# Shaping a nanobody against an Archaeoglobus MBL fold metallo-hydrolase

The target is an MBL fold metallo-hydrolase from Archaeoglobus, possibly a single domain of it.

Target sequence: MKLKSRGCNVYFVEIKGKSFLIDTGTDGRLVAKQVKELDGVLITHAHFDHVAGVRELEKVFGCPIYVHPHDAPYLLGEKEFSFHGVIGKMVKMLEKLFRFTPPENVRSILEVDANVVHTPGHTPGSVCIFVNENAYCGDLLRGGGKLSRKEFCSDYEKYLNSVKLFLSLDWKKAFPGHGSGIDKSTKIKIT

Starting nanobody, numbered sequentially along the chain: QVQLQESGGGLVQAGGSLRLSCAGSGRTSGLTRMAWFRQAPGKEREFVSSINVYTGSTVYRDSVKGRFTIARDNAANAVYLQMNSLKPEDTAVYYCAAFFLLATGGYWGQGTQVTVSS

Predicted starting complex, target first:
Amino acid sequence: MKLKSRGCNVYFVEIKGKSFLIDTGTDGRLVAKQVKELDGVLITHAHFDHVAGVRELEKVFGCPIYVHPHDAPYLLGEKEFSFHGVIGKMVKMLEKLFRFTPPENVRSILEVDANVVHTPGHTPGSVCIFVNENAYCGDLLRGGGKLSRKEFCSDYEKYLNSVKLFLSLDWKKAFPGHGSGIDKSTKIKIT
Amino acid sequence: QVQLQESGGGLVQAGGSLRLSCAGSGRTSGLTRMAWFRQAPGKEREFVSSINVYTGSTVYRDSVKGRFTIARDNAANAVYLQMNSLKPEDTAVYYCAAFFLLATGGYWGQGTQVTVSS
Repeated sequence: MKLKSRGCNVYFVEIKGKSFLIDTGTDGRLVAKQVKELDGVLITHAHFDHVAGVRELEKVFGCPIYVHPHDAPYLLGEKEFSFHGVIGKMVKMLEKLFRFTPPENVRSILEVDANVVHTPGHTPGSVCIFVNENAYCGDLLRGGGKLSRKEFCSDYEKYLNSVKLFLSLDWKKAFPGHGSGIDKSTKIKIT
Repeated sequence: QVQLQESGGGLVQAGGSLRLSCAGSGRTSGLTRMAWFRQAPGKEREFVSSINVYTGSTVYRDSVKGRFTIARDNAANAVYLQMNSLKPEDTAVYYCAAFFLLATGGYWGQGTQVTVSS
């Protein structure tokens, strides 16, 4: 279920009787008002617009924050993403204005009893989370099946390989971090 | 359905080594990753290591990094955990897990006991 959010799409899912959010957006209080209980927050990748609400959600629900180990250093504020070009530098400067407080209870997303596929390239620790036939793909694809911008990818060659992998997998609907859902039966042109 | 069978557990002295094996049988279509978890008495099950089916990339819990090695035999649909420099705190039941597309969660073996004596 897609929630009302800012910065990115935020989804509420149930996995084996437990309740999770997928990403947080930039306004954790807005997201927190829409859910009663959480067993955890699943992070698709550690870019600011996906994690900025994480500390507020952690405080409200007392739940763990799950991220791929390759993105954990960025979520914990131990590393910073390098963005390319003038636009990337401007985005990084704006992120510094929004004081980020790292979460305290971070665990590997590979600990969750869920189908998680590592799809590196947009960030080192980008993942797709599969719940039945639905794929929560973060910024691997944007709404309408569009590619993410090269300027925001940590490794664009790996990113393209991860897109090819994802399109080869047997999902029916993809729910991206930005824009509308993607039906796999719809022909998606990558080039 | 997939059936997972762990083997290779046992009693070993601190500083010793064991190799765990996990043999999968049944459908392999849609397999995305295989993993080892462990559970000590009175504690929650905890992650040990996993391997990505598509890239072969491996991830380890910090406390076992450099001591444990996960490997997968794609042809045999098997995964192994080489455990070196074992410590008493590694004592647990070790579980193999396999994760598939179109399933909500993982499929789990029955577990194998590892006991490390001082």

All structures and binding effects described here are computed, and however believable they look, none has been measured.

## Binder residues facing target D113 to V117

Does binder position 99 accept a small polar side chain? The starting design serves as the template, the best design so far, against which a mutant is compared. F99->N removes a CDR3 ring that rests against D113 and A114 in a target loop. The replacement is predicted to be severely damaging. The mutant has no reliable docking position, probably because asparagine cannot cover the surface that the ring does.

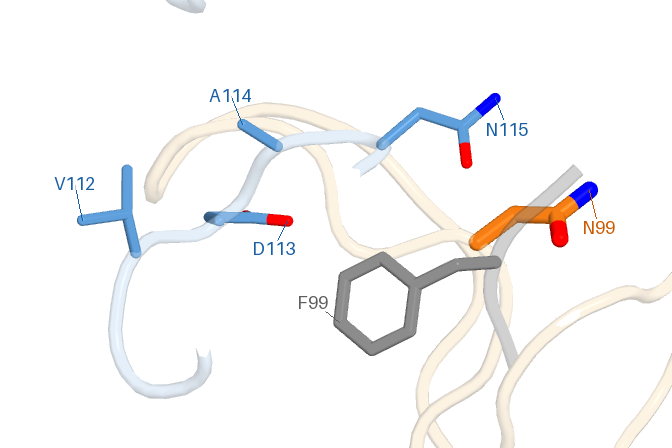
F99->N overlaid on the template's pose near target V112 to N115, with the old side chain in gray, the new one in orange and target residues in blue. These views use one predicted model apiece and draw its polar contacts as dashes; a bond that most other predictions lack is treated as absent in the text.

What does an aromatic ring do at binder position 32? T32->Y replaces a CDR1 threonine that hydrogen bonds to target N115 and lies against V117. The mutant ranks far lower, and its placement on the target becomes uncertain. Tyrosine keeps a hydroxyl but holds it much farther from the backbone, so it likely misses the hydrogen bond and crowds the site.

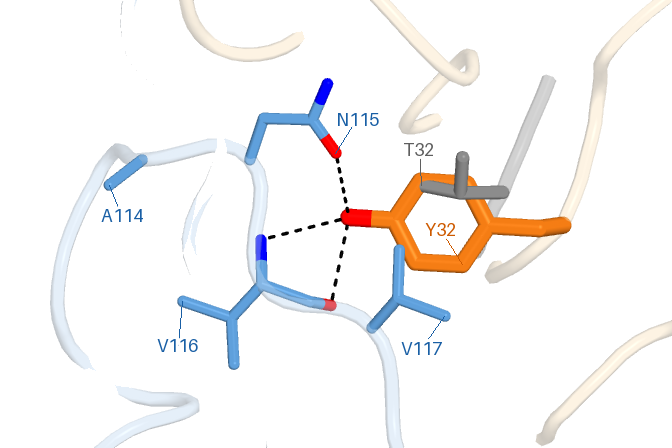
T32->Y beside target A114, N115, V116 and V117.

How does a larger ring fare at position 99? F99->W exchanges the phenylalanine lying on target D113 and A114 for tryptophan. The modelled interface improves greatly, and this mutant becomes the template. W99 keeps those contacts, extends to N115, and hydrogen bonds to D113 and the backbone of A114. Binder T32 also settles against N115. The indole probably suits this polar loop because it combines a broad face with an NH donor, which phenylalanine lacks.

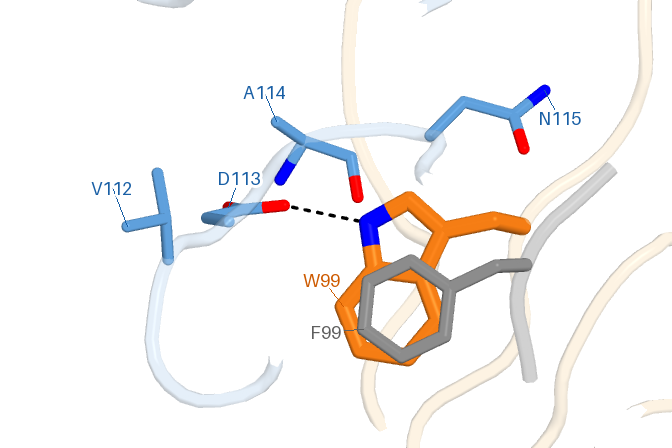
F99->W next to the target loop from V112 to N115.

## CDR2 and the CDR3 backbone

What follows from lengthening the side chain at binder position 50? S50->N replaces a CDR2 serine that only grazes L110, a target helix residue. The change is computed to be favorable and joins W99 in the template. N50 sits properly against L110, and binder Y54 picks up contact with target V117. No new hydrogen bond to the target appears, so the benefit seems to come from filling a small gap.

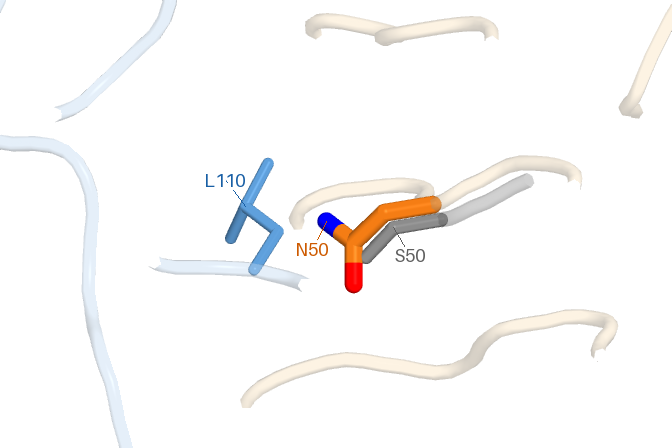
S50->N beside target L110.

Does a hydroxyl on the ring of binder F100 matter? F100->Y alters a CDR3 residue that meets the target through a backbone hydrogen bond to N115. The predicted effect is negative. That bond survives, and binder L101 even adds a backbone bond to N115, so the contacts do not explain the decline.

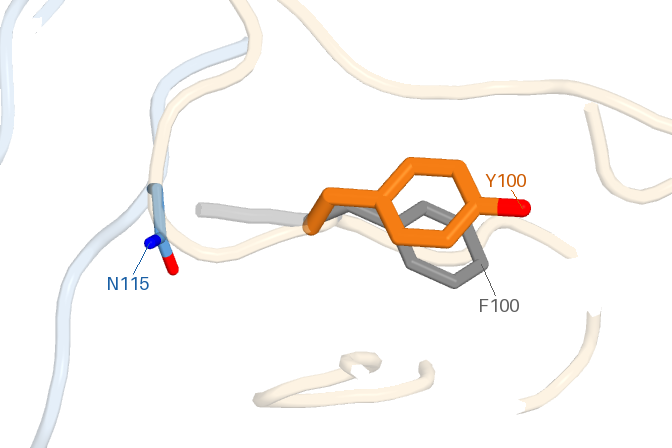
F100->Y near target N115.

How does a long, charged side chain behave at binder position 52? N52->R replaces a CDR2 asparagine that just brushes V117 and H118 on a target strand. The modelled interface deteriorates sharply. R52 leans on H118 and hydrogen bonds to its backbone, but the nanobody shifts. Binder T32 loses its packing against target N115, Y54 leaves V117, and V59 leaves P69. Making room for arginine appears to cost more than its local contacts return.

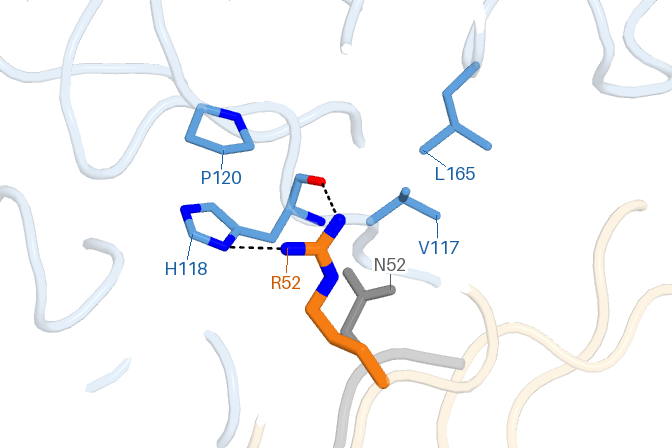
N52->R with target V117, H118, P120 and L165.

## Along CDR3

Is there room for a side chain at binder position 106? G106->L replaces a glycine whose backbone hydrogen bonds to target D113. This is computed to be highly unfavorable, and no dependable binding arrangement emerges. Glycine permits close approach and unusual backbone angles, and leucine may take away either.

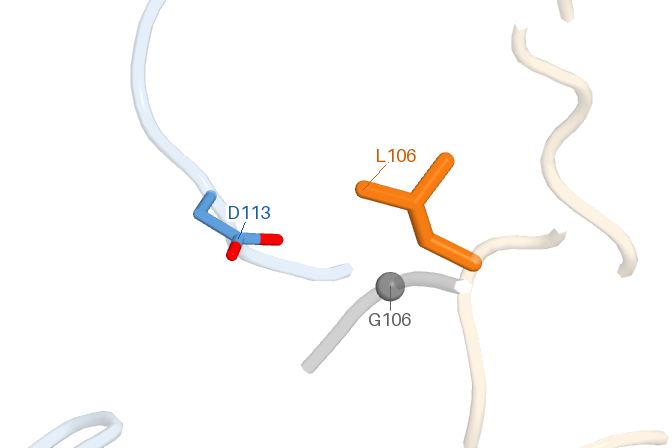
G106->L next to target D113.

What happens when binder position 101 carries a charge? L101->D replaces a leucine nestled against target F130, L169 and D170. The mutant ranks far below the template and cannot be placed on the target with any certainty. Aspartate is a poor partner for nonpolar F130 and L169 and would bring a negative charge close to D170, so lost hydrophobic contact and repulsion may both contribute.

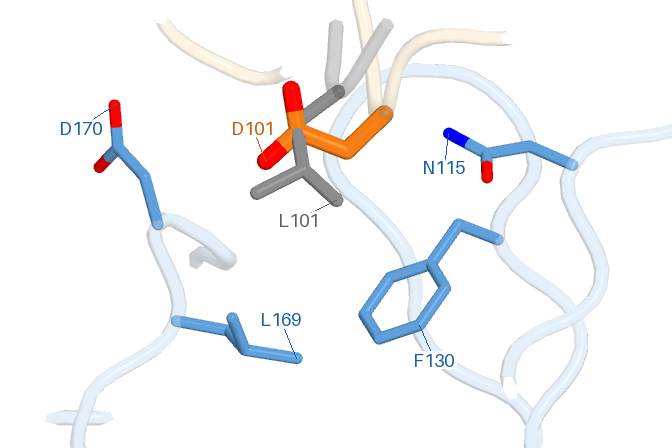
L101->D overlaid on the template's pose, with target N115, F130, L169 and D170.

## The CDR2 and CDR1 loops

Can arginine stand in for binder Y54? Y54->R replaces a CDR2 ring that covers target V117, L165 and L169. The predicted effect is strongly negative. R54 makes no lasting contact with the target, while binder T32 loses its packing on target N115 and V59 parts from P69. This hydrophobic patch probably offers nothing to compensate for pulling a charged group out of water.

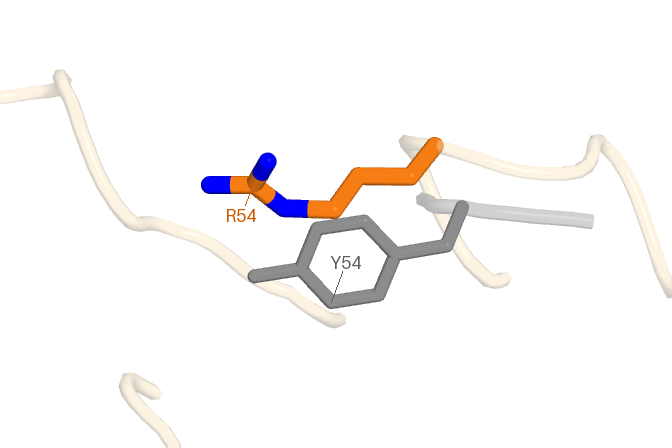
Y54->R with the old binder overlaid on the new pose, where no target residue is near enough to be drawn.

How much depends on the length and chemistry of binder R33? R33->T shortens a CDR1 arginine that lies along target L110 and hydrogen bonds to the backbone of L110, V112 and A114. The replacement is predicted to be very damaging. T33 merely skims target V116, and packing is also lost between binder T32 and target N115, N50 and L110, and Y54 and V117. Arginine can reach several backbone carbonyls at once, which likely anchors the neighboring residues too. Threonine is too short for that role.

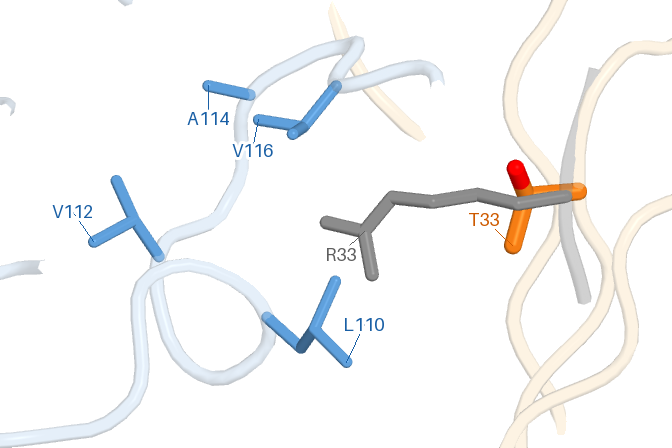
R33->T among target L110, V112, A114 and V116.

What about a different ring at position 54? Y54->H puts histidine where tyrosine meets target V117, L165 and L169. The mutant ranks much lower, with no trustworthy model of the complex. Histidine is aromatic but fairly polar, which suggests that a ring alone does not satisfy this greasy surface.

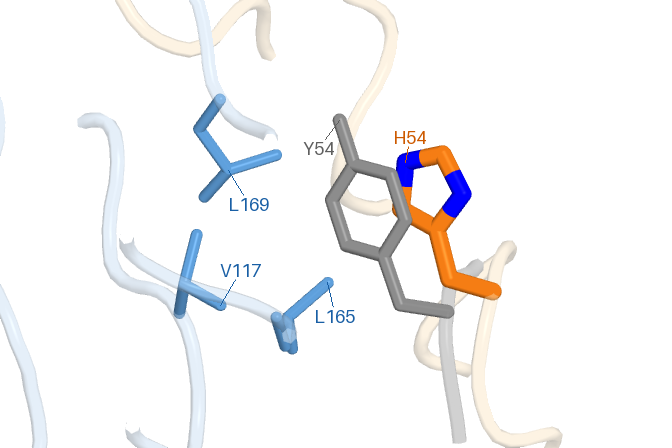
Y54->H overlaid on the template's pose, with target V117, L165 and L169.

Does a residue outside the contact surface influence the result? T55->K changes a CDR2 threonine that has no persistent contact with the target. The change is computed to be strongly unfavorable, leaving the binding position unresolved. The template's contacts offer no explanation. Lysine might disturb the shape of CDR2 or crowd the nearby target surface, but both are guesses.

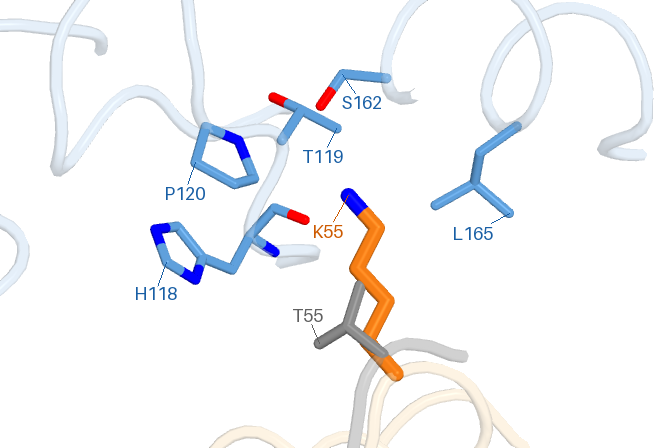
T55->K overlaid on the template's pose, near target H118, T119, P120, S162 and L165.

## CDR3 and CDR2 against the target's loops and helix

What does an acidic side chain do at binder position 105? G105->D replaces a CDR3 glycine in faint contact with target K16 and D113. It is predicted to be tolerated, ranking about level, and the template keeps its glycine. D105 rests against K16 without a modelled salt bridge. Any attraction to the lysine may be offset by nearby D113 or by the loss of glycine's flexibility.

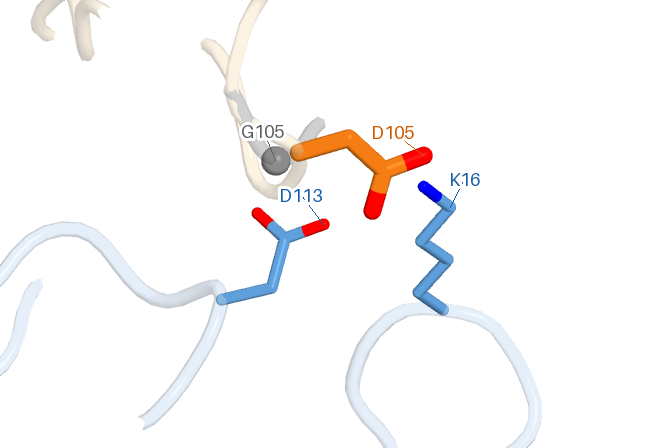
G105->D beside target K16 and D113.

How does an aliphatic side chain compare at position 54? Y54->L substitutes leucine for the tyrosine spanning target V117, L165 and L169. The replacement is predicted to be advantageous and enters the template alongside W99 and N50. L54 holds on to L165 and L169 but gives up V117, while binder T32 loses its packing on target N115 and V59 loses P69. The contacts alone therefore do not explain the gain. Taken with the arginine and histidine mutants, the result suggests that a nonpolar fit against the target leucines matters more than aromaticity or reach.

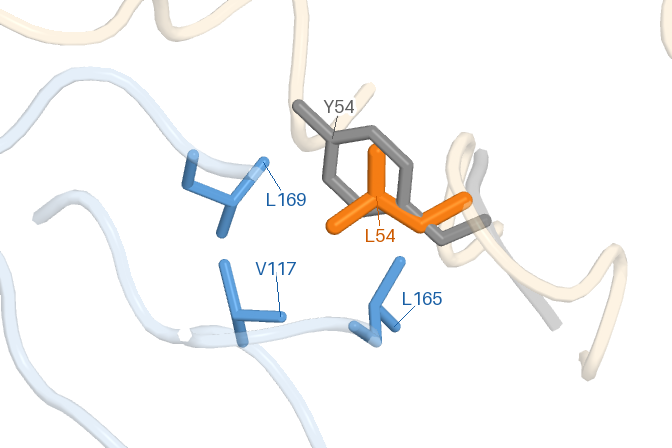
Y54->L with target V117, L165 and L169.

How does position 99 respond to a negative charge? W99->E replaces the tryptophan that hydrogen bonds to target D113 and lies across D113, A114 and N115. The modelled interface deteriorates badly, and the mutant finds no convincing placement. Glutamate lacks both the broad face and the donor, and it probably repels D113. As with asparagine, a smaller polar side chain seems unable to do the work of a ring here.

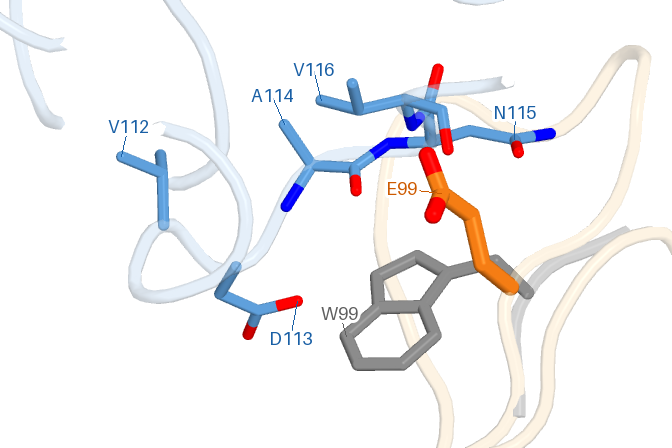
W99->E overlaid on the template's pose, along target V112 to V116.

## The whole interface

The best design overall carries S50->N, Y54->L and F99->W. It ranks far higher than the starting nanobody, and its interface is predicted with confidence.

Final sequence: QVQLQESGGGLVQAGGSLRLSCAGSGRTSGLTRMAWFRQAPGKEREFVSNINVLTGSTVYRDSVKGRFTIARDNAANAVYLQMNSLKPEDTAVYYCAAWFLLATGGYWGQGTQVTVSS

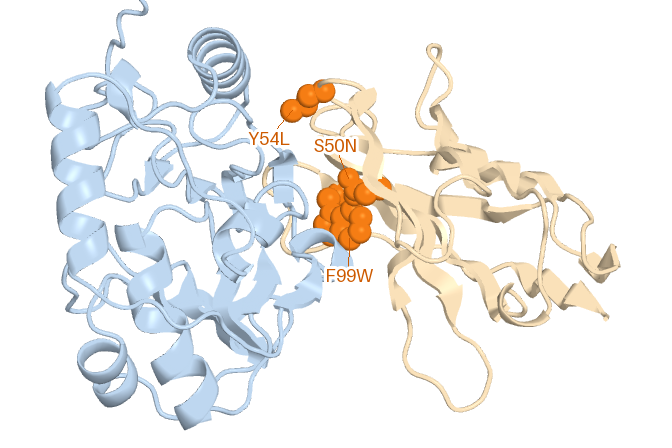
The final complex, with the target in pale blue, the binder in pale orange and the side chains that differ from the start as orange spheres.

Along the target stretch from L110 to V117, the predictions favor binder side chains that combine close packing with hydrogen bonding. Position 99 does best with tryptophan, a large ring with a donor for D113. R33 supplies the reach to bond with the target backbone, compact T32 pairs with N115, and N50 fills the space beside L110. G106 brings its backbone up to D113. Framework residues F37, F47 and W108 also contact this stretch, though their importance is untested.

On the nonpolar surface formed by target F130, L165 and L169, the predictions favor hydrophobic partners, with leucine the best of the residues tried at both binder positions 54 and 101. Position 105 accepts aspartate with no predicted gain.

The predictions argue against smaller polar or acidic residues at binder position 99, arginine or histidine at 54, aspartate at 101, and a short side chain at 33. They also disfavor the bulkier replacements tried at 32, 52, 55 and 106, and tyrosine at 100. An extra hydrogen bond is not enough by itself: the modelled target favors side chains that match the local surface while leaving the nanobody seated in place.